# Reading a nanobody interface on a bacterial DUF3067 protein

The target is a bacterial DUF3067 domain-containing protein. Its site combines a helical face, neighbouring strands and the end of the chain. None of these binders has been made or assayed; structures and outcomes alike are computed.

Target sequence: MTGQDLHQLLLSKWGRSYDIQVRRTQGKIFILIMWKYLEQASFPMNESEYLAHLDVVASYLNAWGGIEQVQRYLATTRERPRLGKAVSIPIDLGDRASEWMLENF

Starting nanobody: EVQLVESGGRLVRTGGSLRLSCAASGFIFGYYKMGWFRQAPGKEREVVAAISPLFNSTWHADFVKGRFTISRDNAKNTVYLQMNSLKPEDTAVYYCAAAEPLKSFRLENIVYWGQGTQVTVSS

Structure prediction before any mutation:
Amino acid sequence: MTGQDLHQLLLSKWGRSYDIQVRRTQGKIFILIMWKYLEQASFPMNESEYLAHLDVVASYLNAWGGIEQVQRYLATTRERPRLGKAVSIPIDLGDRASEWMLENF
Amino acid sequence: EVQLVESGGRLVRTGGSLRLSCAASGFIFGYYKMGWFRQAPGKEREVVAAISPLFNSTWHADFVKGRFTISRDNAKNTVYLQMNSLKPEDTAVYYCAAAEPLKSFRLENIVYWGQGTQVTVSS
């Protein structure tokens, strides 16, 4: 999966280029689909920067084995991002969770 | 064309402070793990500090821990190294470097290098 593929998943689901944030909380990883989106005038990234950001997110999803988890969640959720309420996608890191919670420097 | 341009290296006295800057262009700065290496005369290039693109987590080598602080400003495409309590052994050419986000910040994984900036710490 590339950032372009991830972008197409968002467009297919909601028709908006929503921002994506990754949160690390209490030993868990969450993919947050935020309510701000590229097509807004106030959005702080241009399209090239947005797609590069999605490439970074997609790279981490590939490494975590989280691609199918995101796809399944998006296929089933009835929620959409709203002001102040992201769609939160939990990522199951499996037996290697501790390995992924510490960045390799 | 990709460029990493360091600035701020100069002569300072022992106990002094410097801030190094590295301005990046020609690539999408927010994608890369960024950091600093240094090379003293007759020695091998060694990693000093690194900062991740995703969580902005930082790592510092033990020989600079508590004295140096790496940071980045994605809006300005710039990575910084704040250097405090400088010692003569910190004298080196300091290099800005970029690596793929999931690779270890080691010489074999660096994809872009700056030209270096000289830091000299006198007694």

Numbering is sequential along each chain, not by an antibody scheme. At the start, the binder's CDR2 loop sets Leu54 and Phe55 against a patch around target Val22, while binder Ser52 and Ser57 hydrogen-bond to target Glu103. Each trial modifies the best design so far, called the reference.

## 1. Y31F

Introducing Y31F is predicted to lower binding sharply. Binder Tyr31, in CDR1, only grazes target Val56 and Ser59, yet removing its hydroxyl leaves the nanobody without a reliable placement. Such light contacts do not explain so large a loss. The starting design remains the reference.

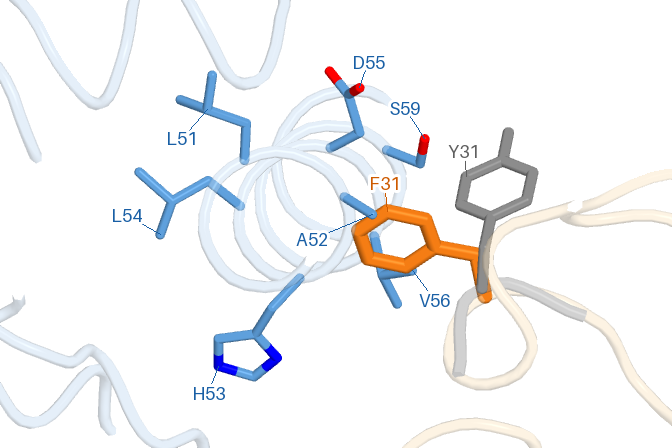
Y31F laid onto the reference pose, with the old side chain gray, the new one orange and target residues, including Val56 and Ser59, blue. These views use one predicted model apiece and draw its polar contacts as dashes; some don't hold up in repeat predictions, and the text doesn't count them.

## 2. Y31L/S104I

The Y31L/S104I change seems to hurt predicted binding badly. Binder Tyr31 brushes the target helix, and binder Ser104, in CDR3, brushes target Phe105. With both polar groups exchanged for hydrocarbon, no convincing complex forms. Neither change can be blamed separately, and both are dropped.

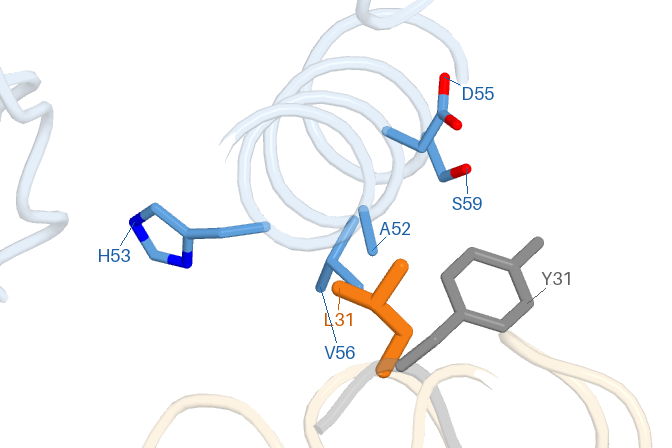
Y31L overlaid on the reference pose near target Ala52, Val56 and Ser59.

## 3. S52D/S104R

A quick look at S52D/S104R: it seems to help modelled binding. Binder position 52 switches its hydrogen bond from target Glu103 to Tyr60, whose hydroxyl suits a carboxylate. The longer binder Arg104 lies against target Phe105, which serine hardly reaches.

Binder Ile28, Leu54 and Phe55 also gain contact with target Ser48, Val56 and Tyr60, respectively, while binder Ser57 leaves target Phe105. Either change could supply the benefit, and the pair becomes the reference.

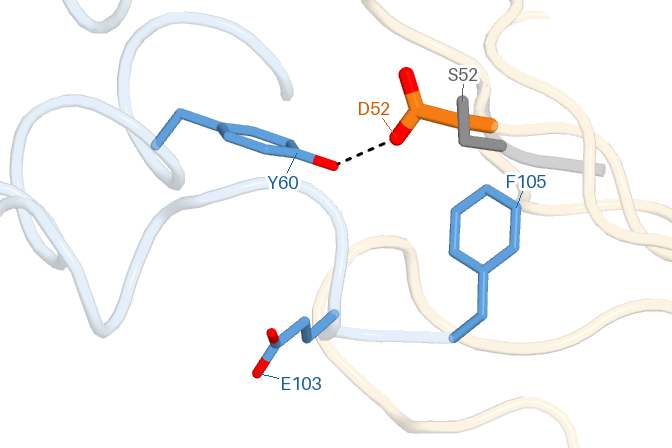
S52D beside target Tyr60, Glu103 and Phe105.

## 4. F55Y/R104N

Against the target, the F55Y/R104N variant is predicted to perform on par with the reference. Binder Tyr55 keeps target Val22, Tyr60 and Trp64 but loses Arg24, and binder Asn104 still meets target Phe105. That contact evidently does not require arginine. Other contacts rearrange without net benefit, and the reference stands.

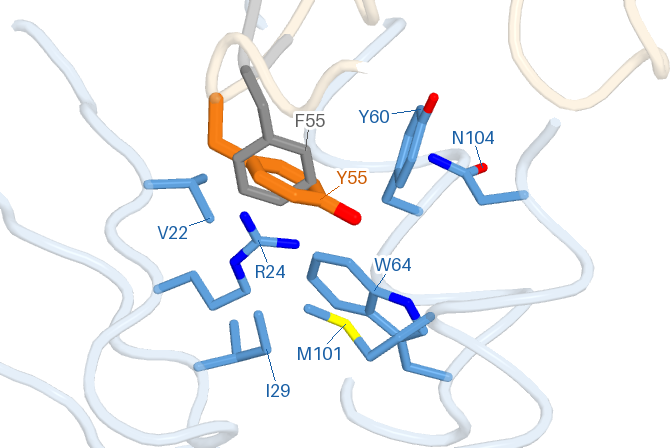
F55Y among target Val22, Arg24, Tyr60 and Trp64.

## 5. K33T/T58H

The K33T/T58H substitutions greatly reduce predicted affinity. Binder Lys33 hydrogen-bonds to the backbone of target Asn104, whereas binder Thr58 merely skims target Phe105. The variant has no dependable pose. Threonine may be too short to replace the lysine's bond, though the histidine could also contribute. Neither is kept.

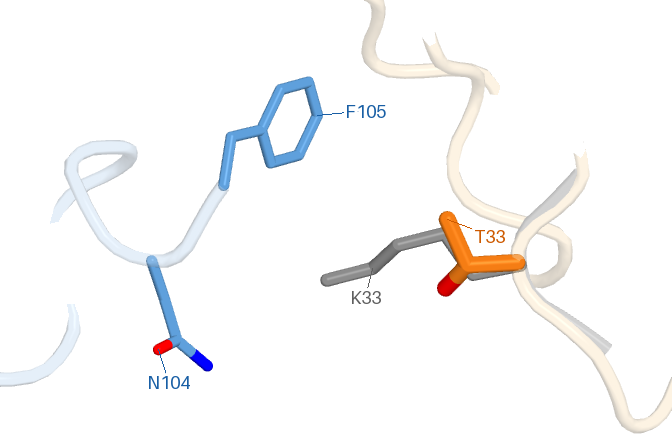
K33T overlaid on the reference pose beside target Asn104 and Phe105.

## 6. Y31H/L102W

Introducing Y31H/L102W is expected to lower binding severely. In the reference, binder Tyr31 rests on target Ala52, Asp55 and Val56. Binder Leu102 sits against target Ser59 and Tyr60, and its backbone hydrogen-bonds to target Asn104. With both helix-facing residues altered, the nanobody cannot be placed reliably. Tryptophan's bulk is a plausible cause, but this trial does not isolate it. The pair is discarded.

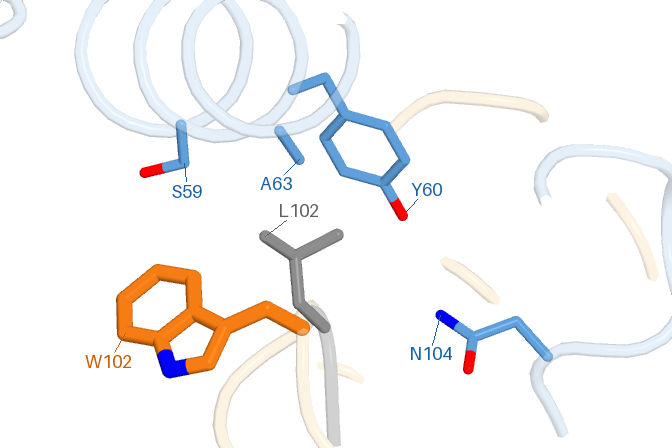
L102W overlaid on the reference pose near target Ser59, Tyr60 and Asn104.

## 7. A50V/K103S

The A50V/K103S change seems to do little to predicted binding. The larger binder Val50 turns a glancing touch on target Phe105 into packing, while binder Ser103 loses lysine's faint contact with target Asn104. Both effects may be small, or they may cancel. The reference is unchanged.

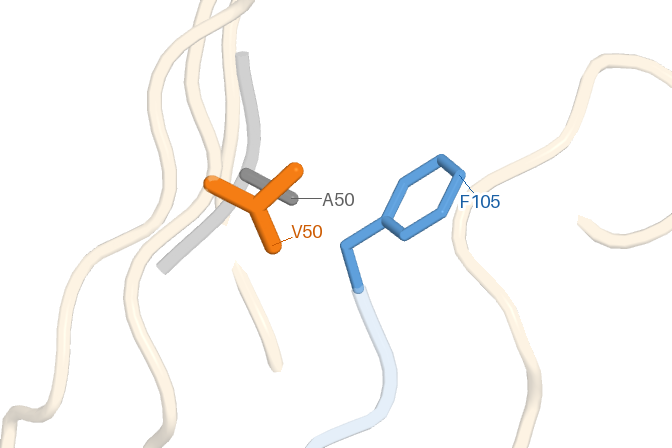
A50V next to target Phe105.

## 8. K103Q

A quick look at K103Q: it seems neutral for computed binding. Binder Lys103 scarcely reaches target Asn104, and glutamine finds no lasting partner. This single change suggests that the positive charge here contributes little. Lysine stays.

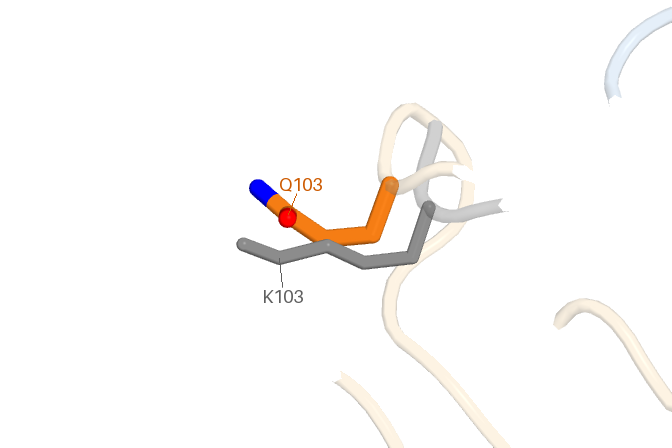
K103Q, with no target residue close enough to draw.

## 9. D52F/F105V

Against the target, the D52F/F105V variant is predicted to perform worse than the reference. Binder Phe52 replaces the hydrogen bond to target Tyr60 with packing against target Tyr60 and Phe105. Binder Val105 also settles against target Phe105, which its predecessor only grazes.

The pose shifts. Binder Tyr31 gains target Ser59 and Tyr60 but loses Asp55, and binder Ile28 leaves target Ser48 and Ala52. The new contacts apparently fail to repay the lost ones, and the pair is dropped.

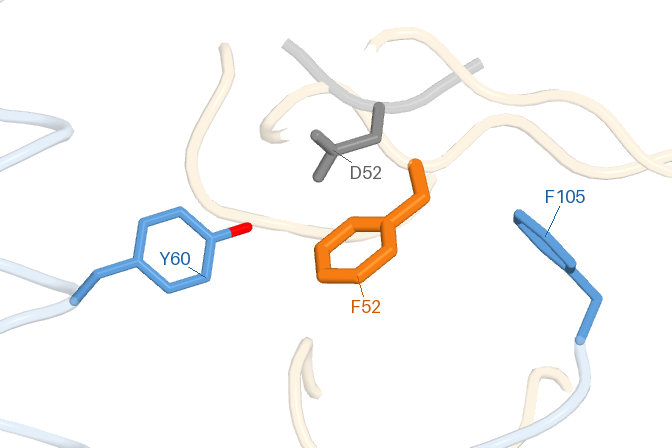
D52F beside target Tyr60 and Phe105.

## 10. F55I

The F55I substitution enhances predicted affinity. Binder Ile55 keeps target Val22 and Trp64 while giving up Arg24 and Tyr60. Binder Leu54 now reaches target Val57 and binder Ser57 regains target Phe105, although binder Tyr31 loses target Asp55. A smaller hydrophobic side chain may let the rest of CDR2 seat more closely. This variant becomes the reference.

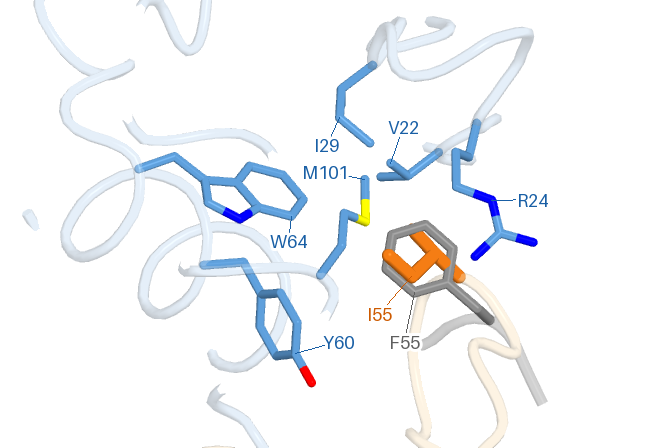
F55I among target Val22, Arg24, Tyr60 and Trp64.

## 11. Y31K/S57A

Introducing Y31K/S57A is predicted to leave binding about intact. Binder Lys31 covers target Ala52 and Val56 as tyrosine does, presumably through its hydrocarbon stem. Binder Ala57 retains target Phe105 but cannot make serine's hydrogen bond to target Arg24. Either that bond is worth little or the lysine offsets its loss. Neither change is carried forward.

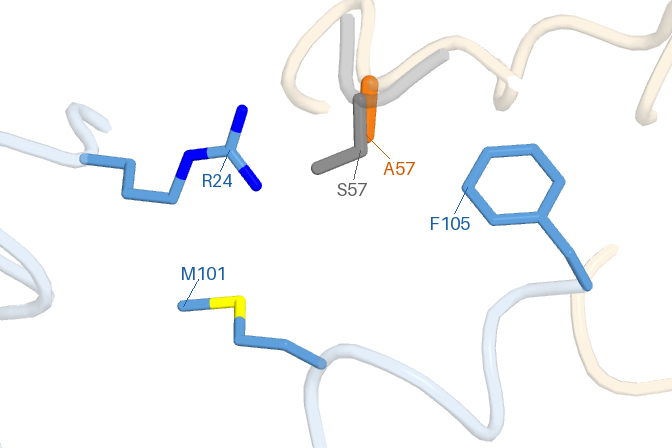
S57A near target Arg24, Met101 and Phe105.

## 12. I55L/S57D

The I55L/S57D change seems to help predicted binding. Binder Leu55 preserves the contacts with target Val22 and Trp64. Binder Asp57 stays against target Phe105 and turns the hydrogen bond with target Arg24 into a salt bridge. Pairing opposite charges is an appealing explanation, but leucine's different shape may matter too. Both changes enter the reference.

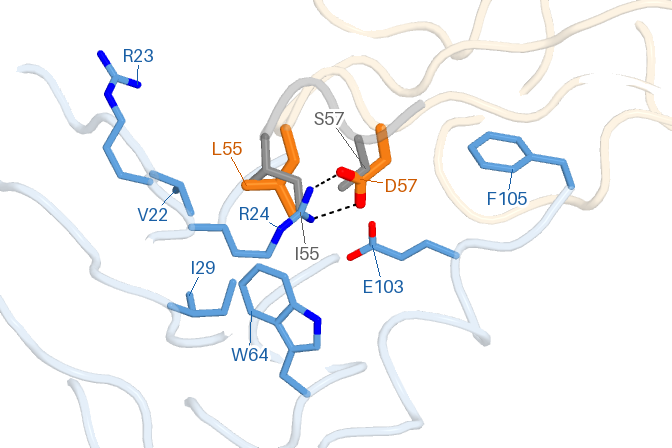
I55L/S57D with target Val22, Arg24, Trp64 and Phe105.

## 13. L54I

A quick look at L54I: it seems to hurt modelled binding. Binder Leu54 nestles among target Val22, Val56, Val57 and Tyr60. Isoleucine loses target Val57 and Tyr60, though binder Pro101 gains target Val56. Because these side chains are isomers that branch at different carbons, the result points to a need for shape as well as hydrophobicity. Leucine stays.

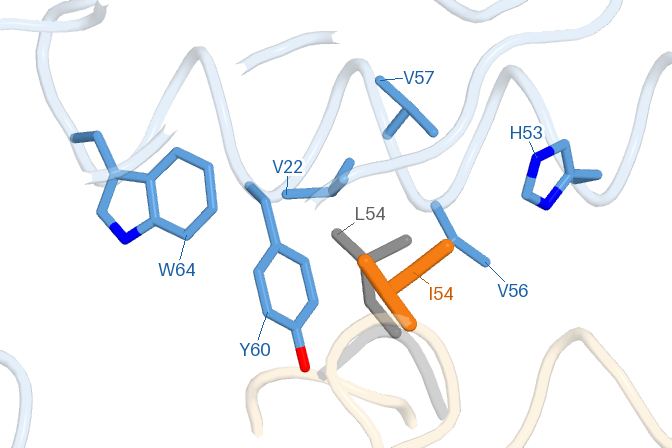
L54I among target Val22, Val56, Val57 and Tyr60.

## 14. Y31R/D52G

Against the target, the Y31R/D52G variant is computed to perform worse than the reference. Binder Arg31 keeps target Ala52 and Val56 and adds a salt bridge to target Asp55. Binder Gly52, however, loses the hydrogen bond to target Tyr60 and only brushes target Phe105. That loss, or glycine's flexibility, may outweigh the new charge pair. The reference stands.

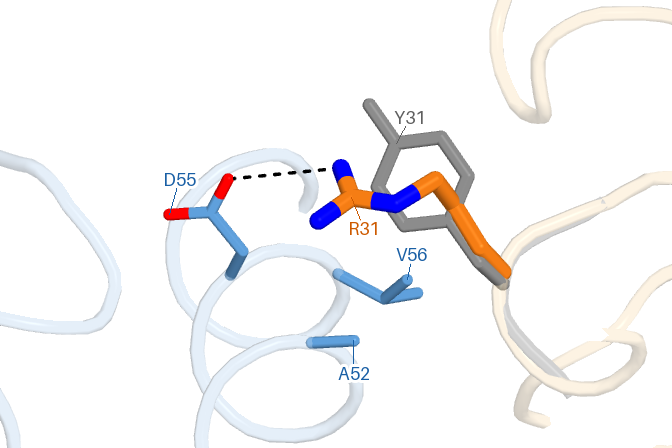
Y31R beside target Ala52, Asp55 and Val56.

## 15. L54T/P101L

The L54T/P101L substitutions sharply reduce expected affinity, and no trustworthy pose emerges. Binder Thr54 offers a short, polar side chain to the hydrophobic patch that leucine fills. Binder Pro101 touches target Tyr60 only lightly, but its ring may help shape CDR3. Either change could be responsible, and both are discarded.

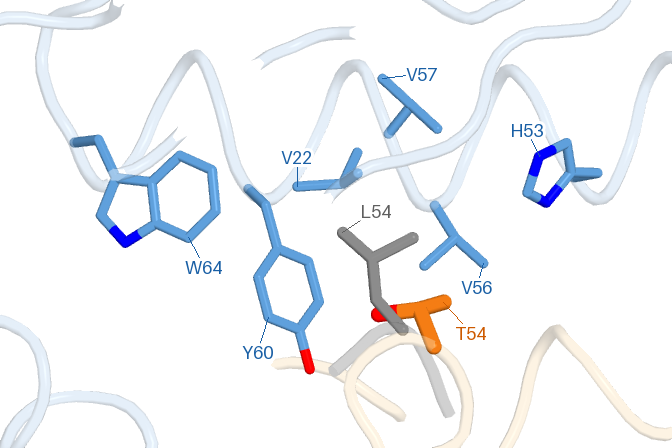
L54T overlaid on the reference pose among target Val22, Val56, Val57 and Tyr60.

## 16. P53G

Introducing P53G is predicted to lower binding greatly. Binder Pro53 just skims target Val56 and Tyr60. Glycine makes no persistent contact, and binder Ile28 loses target Ser48. These small differences hardly explain the outcome. Proline restricts the backbone while glycine frees it, so proline may hold CDR2 in shape. It is retained.

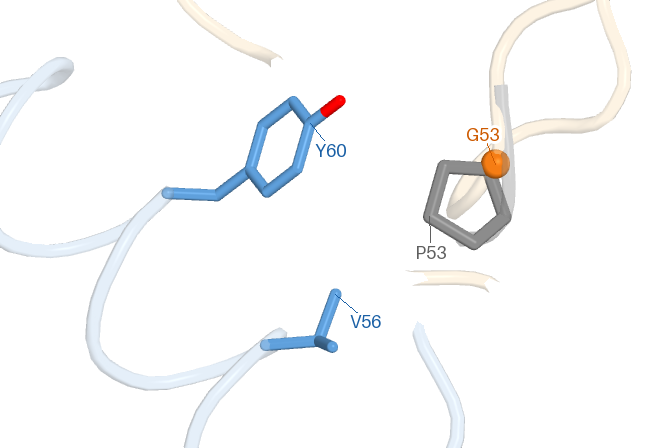
P53G near target Val56 and Tyr60.

## 17. D52N/F105M

The D52N/F105M change seems to hurt computed binding. Binder Asn52 rests on target Phe105 instead of hydrogen-bonding to target Tyr60. Binder position 105 remains marginal as methionine, and binder Ala50 loses target Phe105. Asparagine is close to aspartate in size, so the carboxylate may be what matters, although the methionine clouds that inference. Neither change is kept.

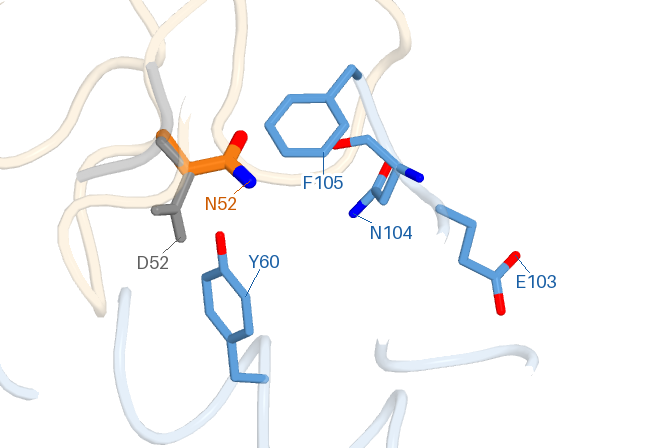
D52N with target Tyr60, Glu103 and Phe105.

## 18. L54W/R104V

A quick look at L54W/R104V: it seems to hurt predicted binding severely. Binder Leu54 fits between the target's helix and strand, and binder Arg104 lies on target Phe105, but the variant has no reliable placement. Tryptophan may overfill leucine's space, though valine's part is unresolved. The reference is unchanged.

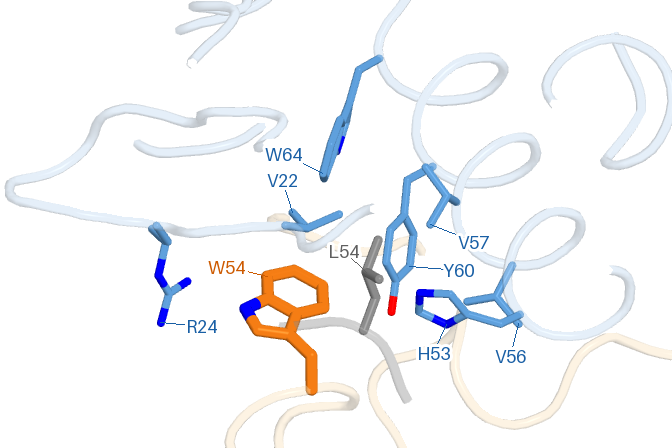
L54W among target Val22, Val56, Tyr60 and Trp64.

## 19. L102W

Against the target, the L102W variant is predicted to perform far worse than the reference. Binder Trp102 keeps target Ser59 but loses Tyr60, while binder Pro101 gains target Val56. The broad, rigid ring probably fits this helical surface less well than leucine, which stays. This change alone could account for trial 6, leaving the effect of Y31H unknown.

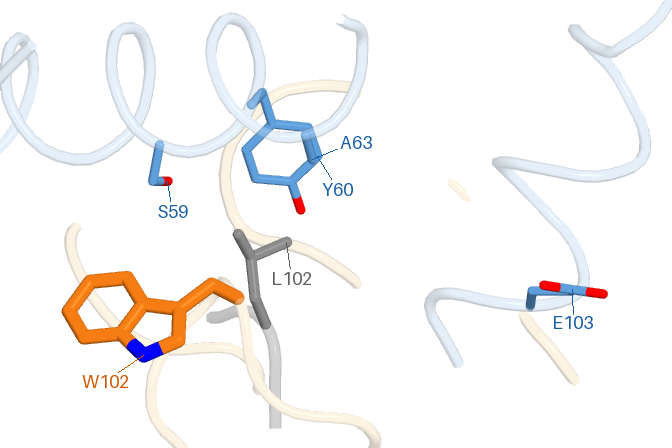
L102W beside target Ser59, Tyr60 and Ala63.

## What this target wants from a binder

The best design is the variant from trial 12. It carries S52D/F55L/S57D/R104 in place of the starting Ser52, Phe55, Ser57 and Ser104, and is predicted to bind far better than the start, with a confidently modelled interface.

Its sequence: EVQLVESGGRLVRTGGSLRLSCAASGFIFGYYKMGWFRQAPGKEREVVAAIDPLLNDTWHADFVKGRFTISRDNAKNTVYLQMNSLKPEDTAVYYCAAAEPLKRFRLENIVYWGQGTQVTVSS

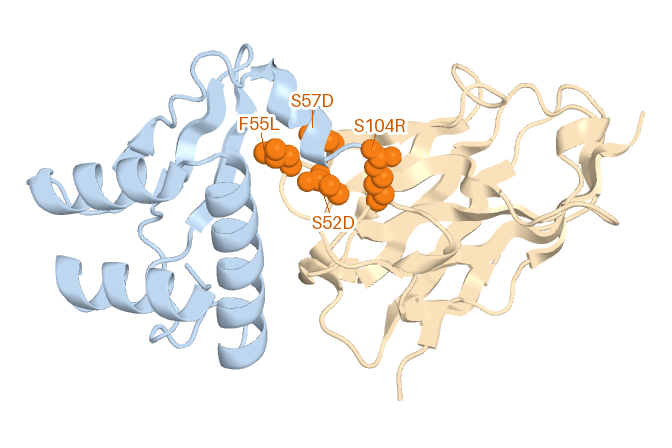
The final complex, with the target pale blue, the binder pale orange and side chains that differ from the start as orange spheres.

The predictions favor a closely fitted hydrophobic centre. Binder Leu54 sits among target Val22, Val56, Val57 and Tyr60. Leucine or isoleucine at binder position 55 covers target Val22 and Trp64, and binder Leu102 meets target Ser59 and Tyr60.

Around that centre, they favor binder Asp52 hydrogen-bonded to target Tyr60 and binder Asp57 paired with target Arg24, although neither is tested alone. Binder Ala50, Trp59 and Arg104 gather around target Phe105, with some apparent latitude at positions 50 and 104. Binder Ile28 and Tyr31 extend the interface along the helix, where position 31 may need a long side chain with a polar tip, such as tyrosine or lysine. Binder position 103 tolerates the polar replacements tried.

In the binder, the predictions argue against phenylalanine at 31, glycine in place of Pro53, isoleucine at 54 and tryptophan at 102. Paired changes also counsel against replacing Lys33 or Asp52, or making position 54 polar or bulky. Overall, they favor medium-sized aliphatic side chains at the centre, complementary polar groups at the edge, and care with residues whose contacts look slight.